# Mutating a nanobody against a GIY-YIG nuclease family protein

The nanobody covers a mostly helical surface near the C-terminus of its target, a GIY-YIG nuclease family protein from Kallipyga. The patch mixes hydrophobic side chains with lysines and acidic residues.

Target sequence: MLNEKKTYTTYILKCSDGTYYTGYARSLEDRIRLHQEGRGAKYTRSRRPVRLAASWPFSSRSTAMKLEAAIKKCSHKEKEVLVQKKPSPKQMEEDFLKNNKSCS

Starting nanobody: QVQLVESGGGLVQPGGSLRLSCAASRSISSFFLSGWYRQAPGKERESVASHILGRMITYADSVKGRFTISRDNAKNTVYLQMNSLKPEDTAVYYCTTLERGSDYESWGQGTQVTVSS

This is the structural model for those sequences.
């Protein structure tokens, strides 16, 4: 049964060393489980346990992938701001992606 | 380090309005974050309103519809218009900024807002 094909989630994990990992997934719960098992990514394998810090669901894979790439360019503190403020998926797609540099 | 100068706090009756200002020593157009936090006695500091990348605006649920954050890039100033003030809004209000690419926020010294009859 494939009734959920329209959701792609960009996420940020907080790692055991206090750093952040950014990714995207179709099933966020399954993806987090793989990270906890050391089967998610090289970066998170040695930095377990991890926890979900923020997530943004989209209907477009392209949007989720673009947001992942944009967040990966952020500094540690910039990622912390995103985790703390949790702008909406609409704000991330319409404003963050289009104005990743400056919004003056 | 960016220097921030806050103004506009004071004593006001319930239902009243105040406008806070935060003048920055550098251009605010390139900041990743500019915004307002508050801390009431005995409570943790909480986010009130923020610009992320100058355009994405977030508000605490408790202030939505009553407070408006804005900015004037020519004056390097961030504003918080506070309407329909309630006693619960009594707090020290802090301006904060994060320059793009930095790992360190800058904070103002805070301005007291007291809402009391």
């Amino acid at each position: 049964m494939l009734n959920e094909k329209k959701t792609y989630t960009t996420y940020i994990l907080k790692c055991s060393d206090g750093t952040y990992y950014t990714g995207y997934a179709r099933s966020l719960e399954d993806r987090i489980r793989l990270h906890q098992e050391g089967r998610g990514a090289k970066y998170t394998r040695s930095r377990r346990p991890v926890r979900l810090a923020a997530s943004w669901p989209f209907s477009s894979r392209s949007t989720a992938m673009k947001l992942e790439a944009a967040i990966k360019k952020c500094s540690h503190k910039e990622k912390e701001v995103l985790v703390q403020k949790k702008p909406s998926p609409k704000q991330m797609e319409e404003d963050f992606l289009k104005n990743n540099k400056s919004c003056s | 380090q960016v220097q921030l100068v806050e103004s506009g706090g004071g004593l006001v009756q319930p239902g009243g309005s105040l406008r806070l200002s935060c003048a920055a020593s550098r251009s605010i157009s390139s900041f990743f974050l500019s915004g307002w936090y508050r801390q009431a006695p005995g409570k943790e500091r909480e986010s009130v309103a923020s610009h992320i990348l100058g355009r994405m605006i977030t508000y605490a649920d408790s202030v939505k519809g009553r407070f408006t954050i804005s900015r004037d890039n020519a004056k390097n100033t961030v504003y918080l218009q506070m309407n329909s003030l309630k006693p619960e809004d009594t707090a020290v209000y802090y301006c904060t900024t994060l320059e793009r690419g930095s790992d360190y926020e800058s904070w103002g010294q805070g301005t007291q807002v007291t809402v009391s009859s």

Numbering is sequential along each chain and follows no antibody scheme. CDR1 sits against target E78, V81, L82 and F96, CDR2 reaches from target K85 across P87, Q91 and D95, and CDR3 meets target S75 through E78. All structures and binding effects here are computed, so experiments could disagree.

## Mutant 1

Changing F to L at position 32 seems to hurt predicted binding badly. In CDR1, phenylalanine rests against target E78, V81, L82 and F96, whereas leucine misses L82. Binder I52 also loses target V81. The patch probably needs the ring's broad surface, so F32 stays in the parent sequence, the best design so far.

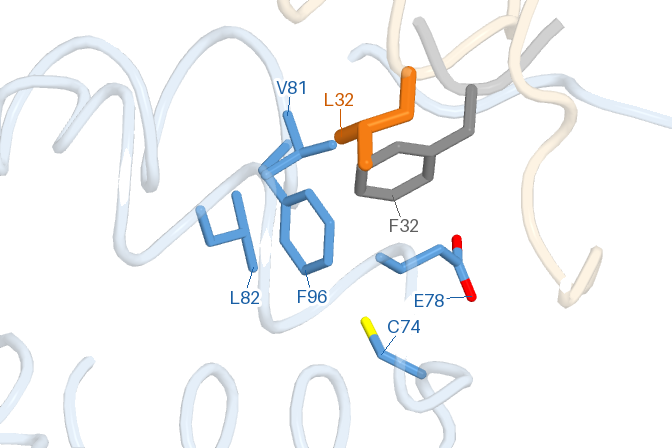
F to L at position 32, with the old side chain gray, the new one orange, and target E78, V81, L82 and F96 blue. These views use one predicted model apiece and draw its polar contacts as dashes; the text goes by what most predictions agree on, which may be fewer bonds.

## Mutant 2

L to K at position 98 is predicted to make the binder far less potent than the parent sequence. This CDR3 leucine lies against target K77 and E78. Lysine might be repelled by K77, but the mutant has no reliable modelled placement to check.

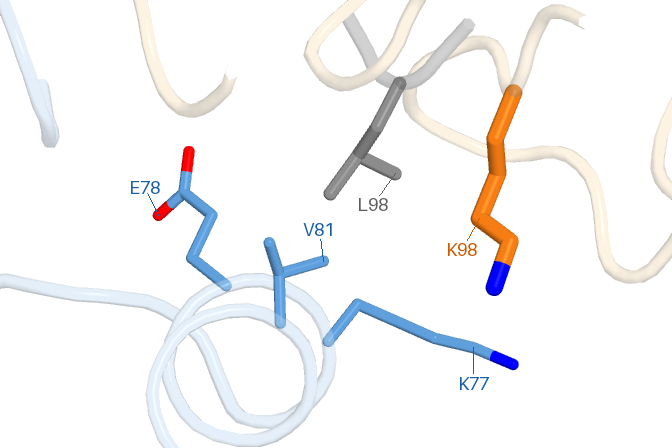
L to K at position 98, beside target K77, E78 and V81.

## Mutant 3

With G to Y at position 54 and M to I at position 56, predicted affinity comes out ahead. In CDR2, tyrosine replaces a glycine that had no stable contact, touching target D95 and N99 and making a backbone hydrogen bond to D95. Binder R55 gains such a bond too. Isoleucine keeps target P87, Q91 and D95 but gives up M92 and F96.

A better seat on D95 may explain the gain, though neither mutation is isolated. Both enter the parent sequence.

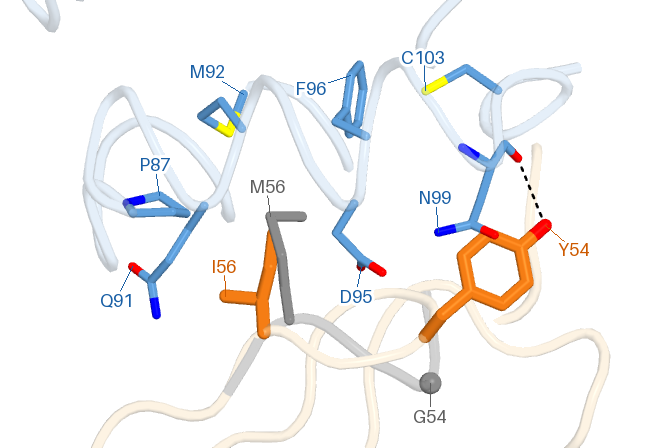
G to Y at position 54 and M to I at position 56, near target P87, Q91, D95 and N99.

## Mutant 4

Should the binder carry R to N at position 55 and T to W at position 58, its affinity is expected to rise. Asparagine trades arginine's salt bridge with target D95 for a hydrogen bond, keeping the backbone bond. Tryptophan lies against target K85, which threonine only grazed.

An indole suits lysine's long hydrocarbon stem, but either mutation could be responsible. Both carry forward.

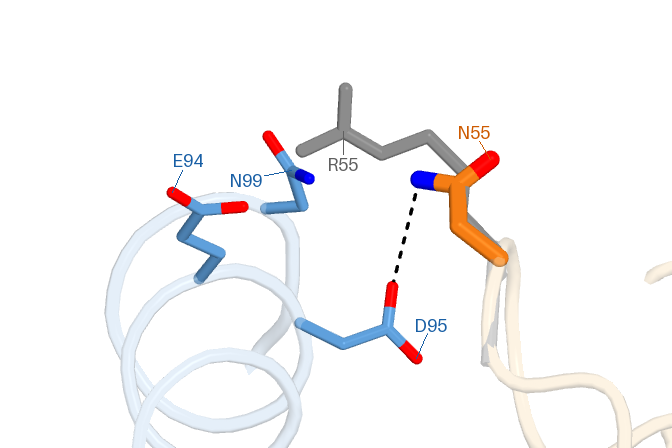
R to N at position 55, near target E94, D95 and N99.

## Mutant 5

Combining L to G at position 98 with G to E at position 101 seems very damaging to predicted binding. In the parent sequence, L98 touches target K77 and E78, and G101 makes a backbone hydrogen bond to E78. Lost packing or an acid beside E78 could be at fault, but the mutant cannot be placed with confidence. The pair is dropped.

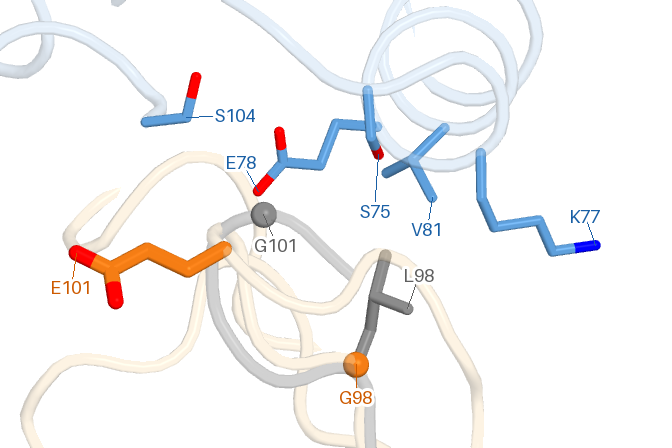
L to G at position 98 and G to E at position 101, overlaid on the earlier pose near target S75, K77 and E78.

## Mutant 6

N to D at position 55 with I to Q at position 56 is predicted to leave the binder less potent, and is not kept. Aspartate loses both hydrogen bonds to target D95, while glutamine retains only target P87 and Q91. Binder Y54 lets go of D95 as well. Repulsion between the aspartates is plausible, though glutamine may share the blame.

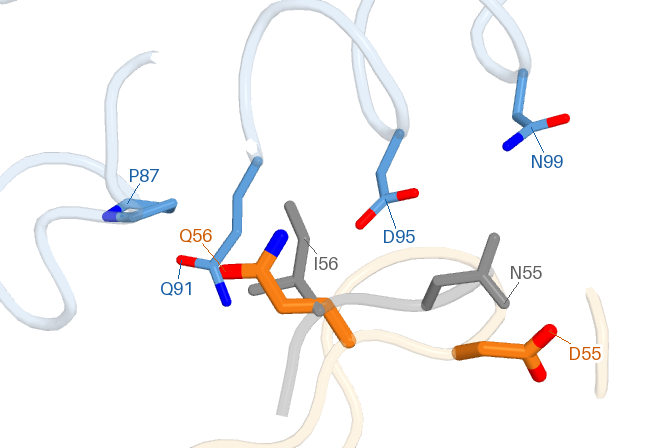
N to D at position 55 and I to Q at position 56, near target P87, Q91 and D95.

## Mutant 7

For L to G at position 53 plus N to Q at position 55, computed affinity comes out about even, so the parent sequence stands. Glycine gives up leucine's contact with target F96, and glutamine keeps only the backbone bond to target D95. Neither original side chain appears essential.

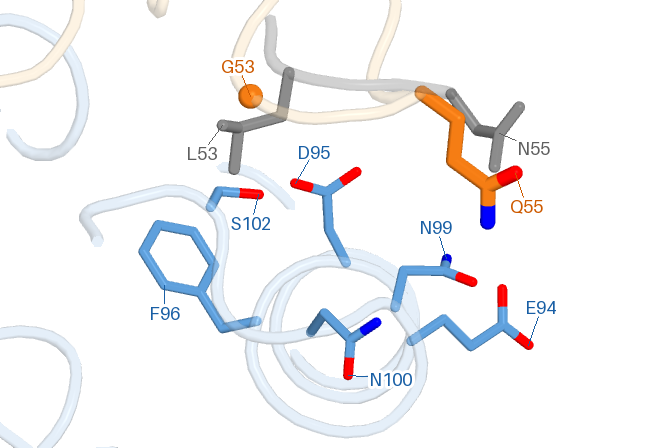
L to G at position 53 and N to Q at position 55, near target D95 and F96.

## Mutant 8

If the binder takes F to S at position 32 and Y to L at position 54, its predicted affinity falls. Serine hydrogen-bonds to target E78 but abandons the hydrophobic patch. Leucine holds none of tyrosine's contacts, and binder N55 detaches from target D95. Either loss could matter, and neither mutation is retained.

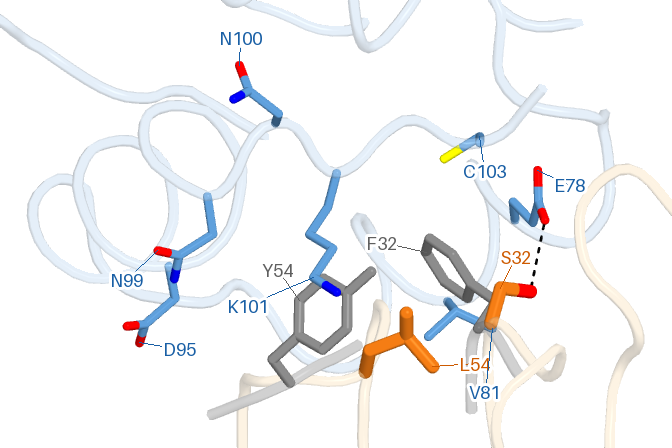
F to S at position 32 and Y to L at position 54, near target E78, V81, D95 and N99.

## Mutant 9

Pairing L to Q at position 98 with G to A at position 101 appears to weaken modelled binding sharply. The binder shifts, and these residues leave target K77 and E78, merely brushing target R51 and L52. CDR3 seems to need at least one of the original pair to stay seated, and the parent sequence keeps both.

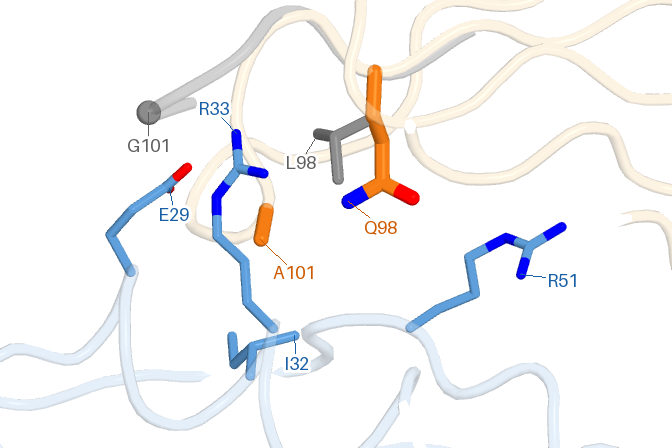
L to Q at position 98 and G to A at position 101, with the old binder overlaid on the new pose near target E29, I32, R33 and R51.

## Mutant 10

Y to E at position 54 with D to N at position 103 is predicted to leave potency about equal. Glutamate keeps only tyrosine's contact with target N99. In CDR3, asparagine still hydrogen-bonds to the backbone of target H76 and K77, suggesting that aspartate's charge is optional. The parent sequence is unchanged.

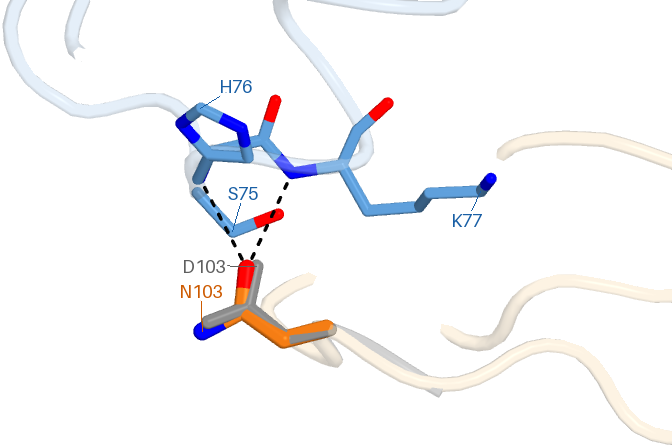
D to N at position 103, beside target S75, H76 and K77.

## Mutant 11

The modelled affinity for I to R at position 57 comes out roughly level with the parent sequence. Both side chains only skim target Q91, which probably explains the indifference. Isoleucine stays.

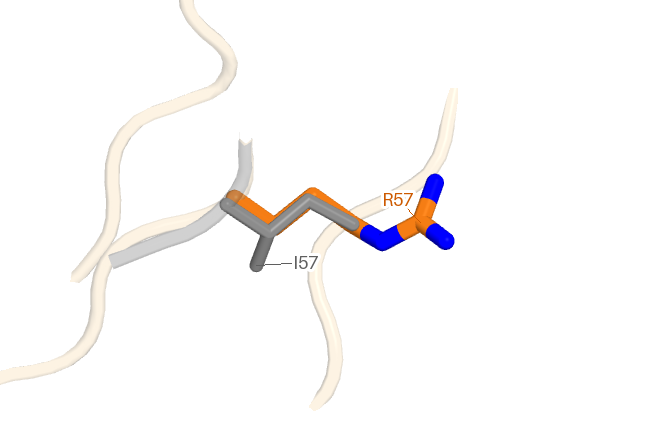
I to R at position 57, with no target residue close enough to draw.

## Mutant 12

Give the binder F to N at position 32, and its affinity is expected to fall steeply. Like serine, asparagine hydrogen-bonds to target E78 while losing V81, L82, F96 and C103. Binder Y54 also slips off target D95 and N99. One polar bond apparently cannot replace the ring's packing, so phenylalanine remains.

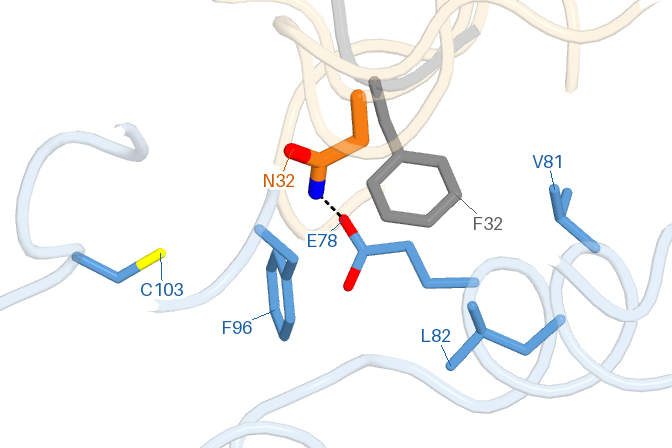
F to N at position 32, near target E78, V81, L82 and F96.

## Mutant 13

Changing L to R at position 98 seems to cost much of the predicted binding. Arginine touches target K77 but loses E78, and binder S102 and D103 lose their hydrogen bonds to target S75. As with lysine, a long cation seems a poor substitute for compact, nonpolar leucine, which stays.

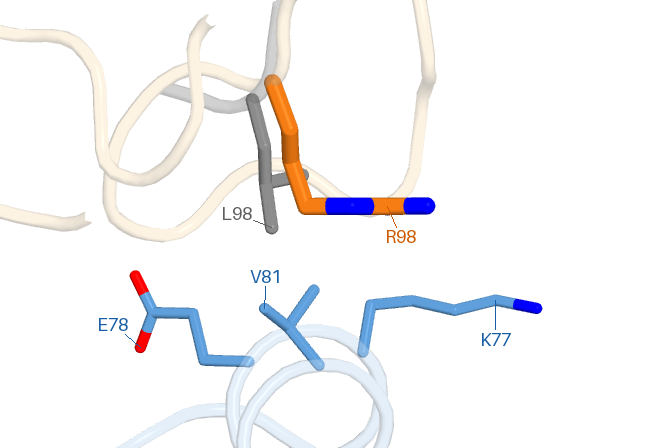
L to R at position 98, beside target K77, E78 and V81.

## Mutant 14

D to E at position 103 is predicted to leave the binder about as potent, and is not adopted. Glutamate loses the hydrogen bond to target S75 and leans on S75 and H76 instead of K77. Its bonds to the target backbone at H76 and K77 survive, and these may be what counts.

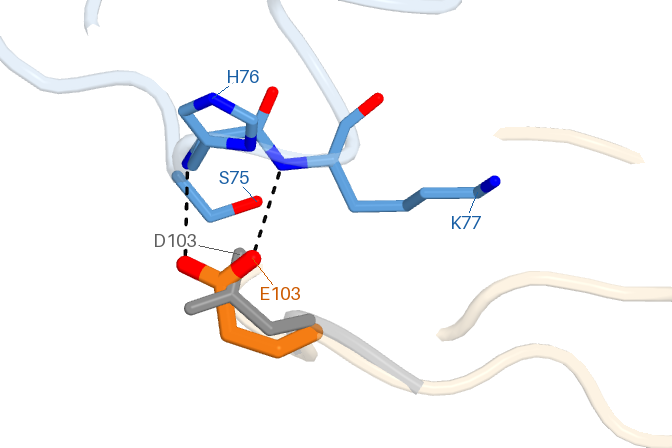
D to E at position 103, beside target S75, H76 and K77.

## Mutant 15

With I to H at position 56, computed affinity comes out behind the parent sequence. Histidine keeps target P87 and Q91 and adds a hydrogen bond to Q91, but loses D95, as glutamine did. Nonpolar packing across all three seems preferable, so isoleucine is retained.

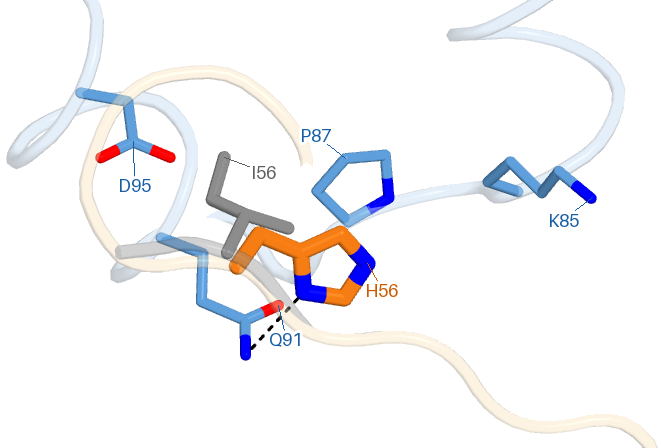
I to H at position 56, near target P87, Q91 and D95.

## Mutant 16

Should the binder carry Y to H at position 54, its predicted affinity holds roughly steady. Histidine keeps the backbone bond to target D95 and trades packing against D95 and N100 for a hydrogen bond to N99. These effects may offset each other, and tyrosine stays.

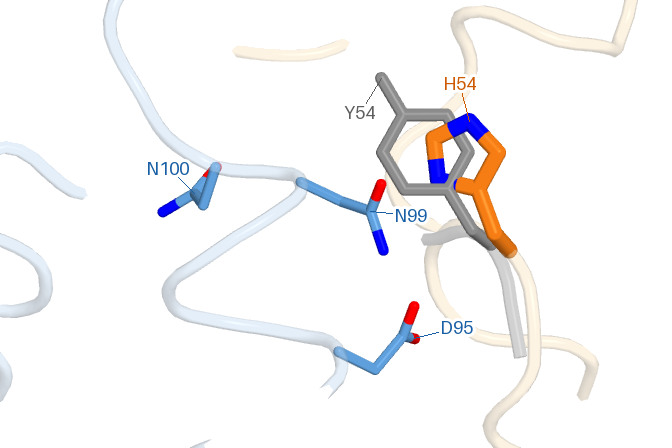
Y to H at position 54, near target D95, N99 and N100.

## Mutant 17

Changing L to R at position 53 seems to help predicted binding. Arginine preserves leucine's contact with target F96 and adds packing and a salt bridge with D95. Its hydrocarbon stem and charged tip suit these neighbours, probably outweighing the hydrogen bond that binder N55 loses to D95. The mutation is kept.

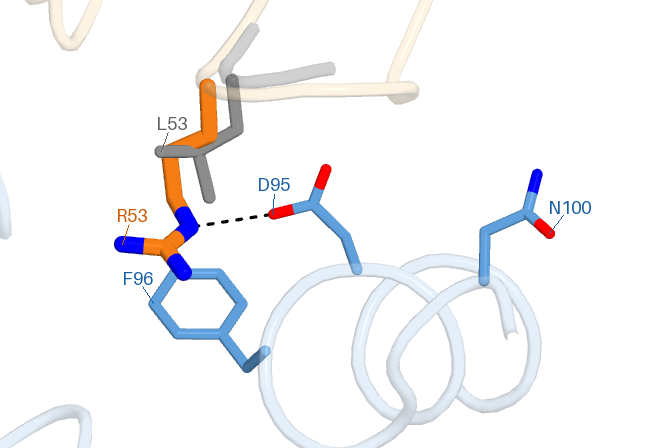
L to R at position 53, near target D95, F96 and N100.

## What this target wants

Mutant 17 is the best design overall, with predicted binding far better than at the start. It carries the new residues R53, Y54, N55, I56 and W58, all in CDR2.

Final sequence: QVQLVESGGGLVQPGGSLRLSCAASRSISSFFLSGWYRQAPGKERESVASHIRYNIIWYADSVKGRFTISRDNAKNTVYLQMNSLKPEDTAVYYCTTLERGSDYESWGQGTQVTVSS

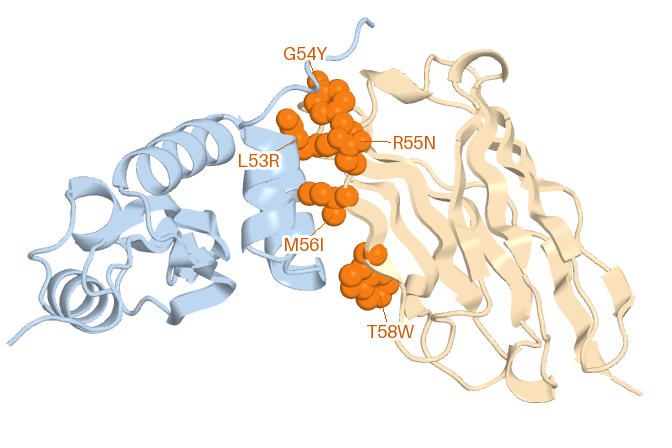
The final complex, with the target pale blue, the binder pale orange and the changed side chains as orange spheres.

The predictions favor two hydrophobic anchors on the binder: phenylalanine at 32 against target V81 and L82, and leucine at 98 against target K77 and E78. They also favor a hydrogen-bond acceptor at binder position 103, where D, N and E all reach the target backbone.

In CDR2, they favor a loop gathered around target D95, with arginine at 53, a neutral amide at 55 and a nonpolar side chain at 56. Binder W58 covers target K85, though its separate contribution is untested. Binder position 54 tolerates Y, H or E, and 57 tolerates I or R.

The models argue against smaller or polar residues at binder position 32, positive charge at 98 and polar residues at 56. Aspartate at 55 and replacements for glycine at 101 also look risky, although those appear only alongside other mutations.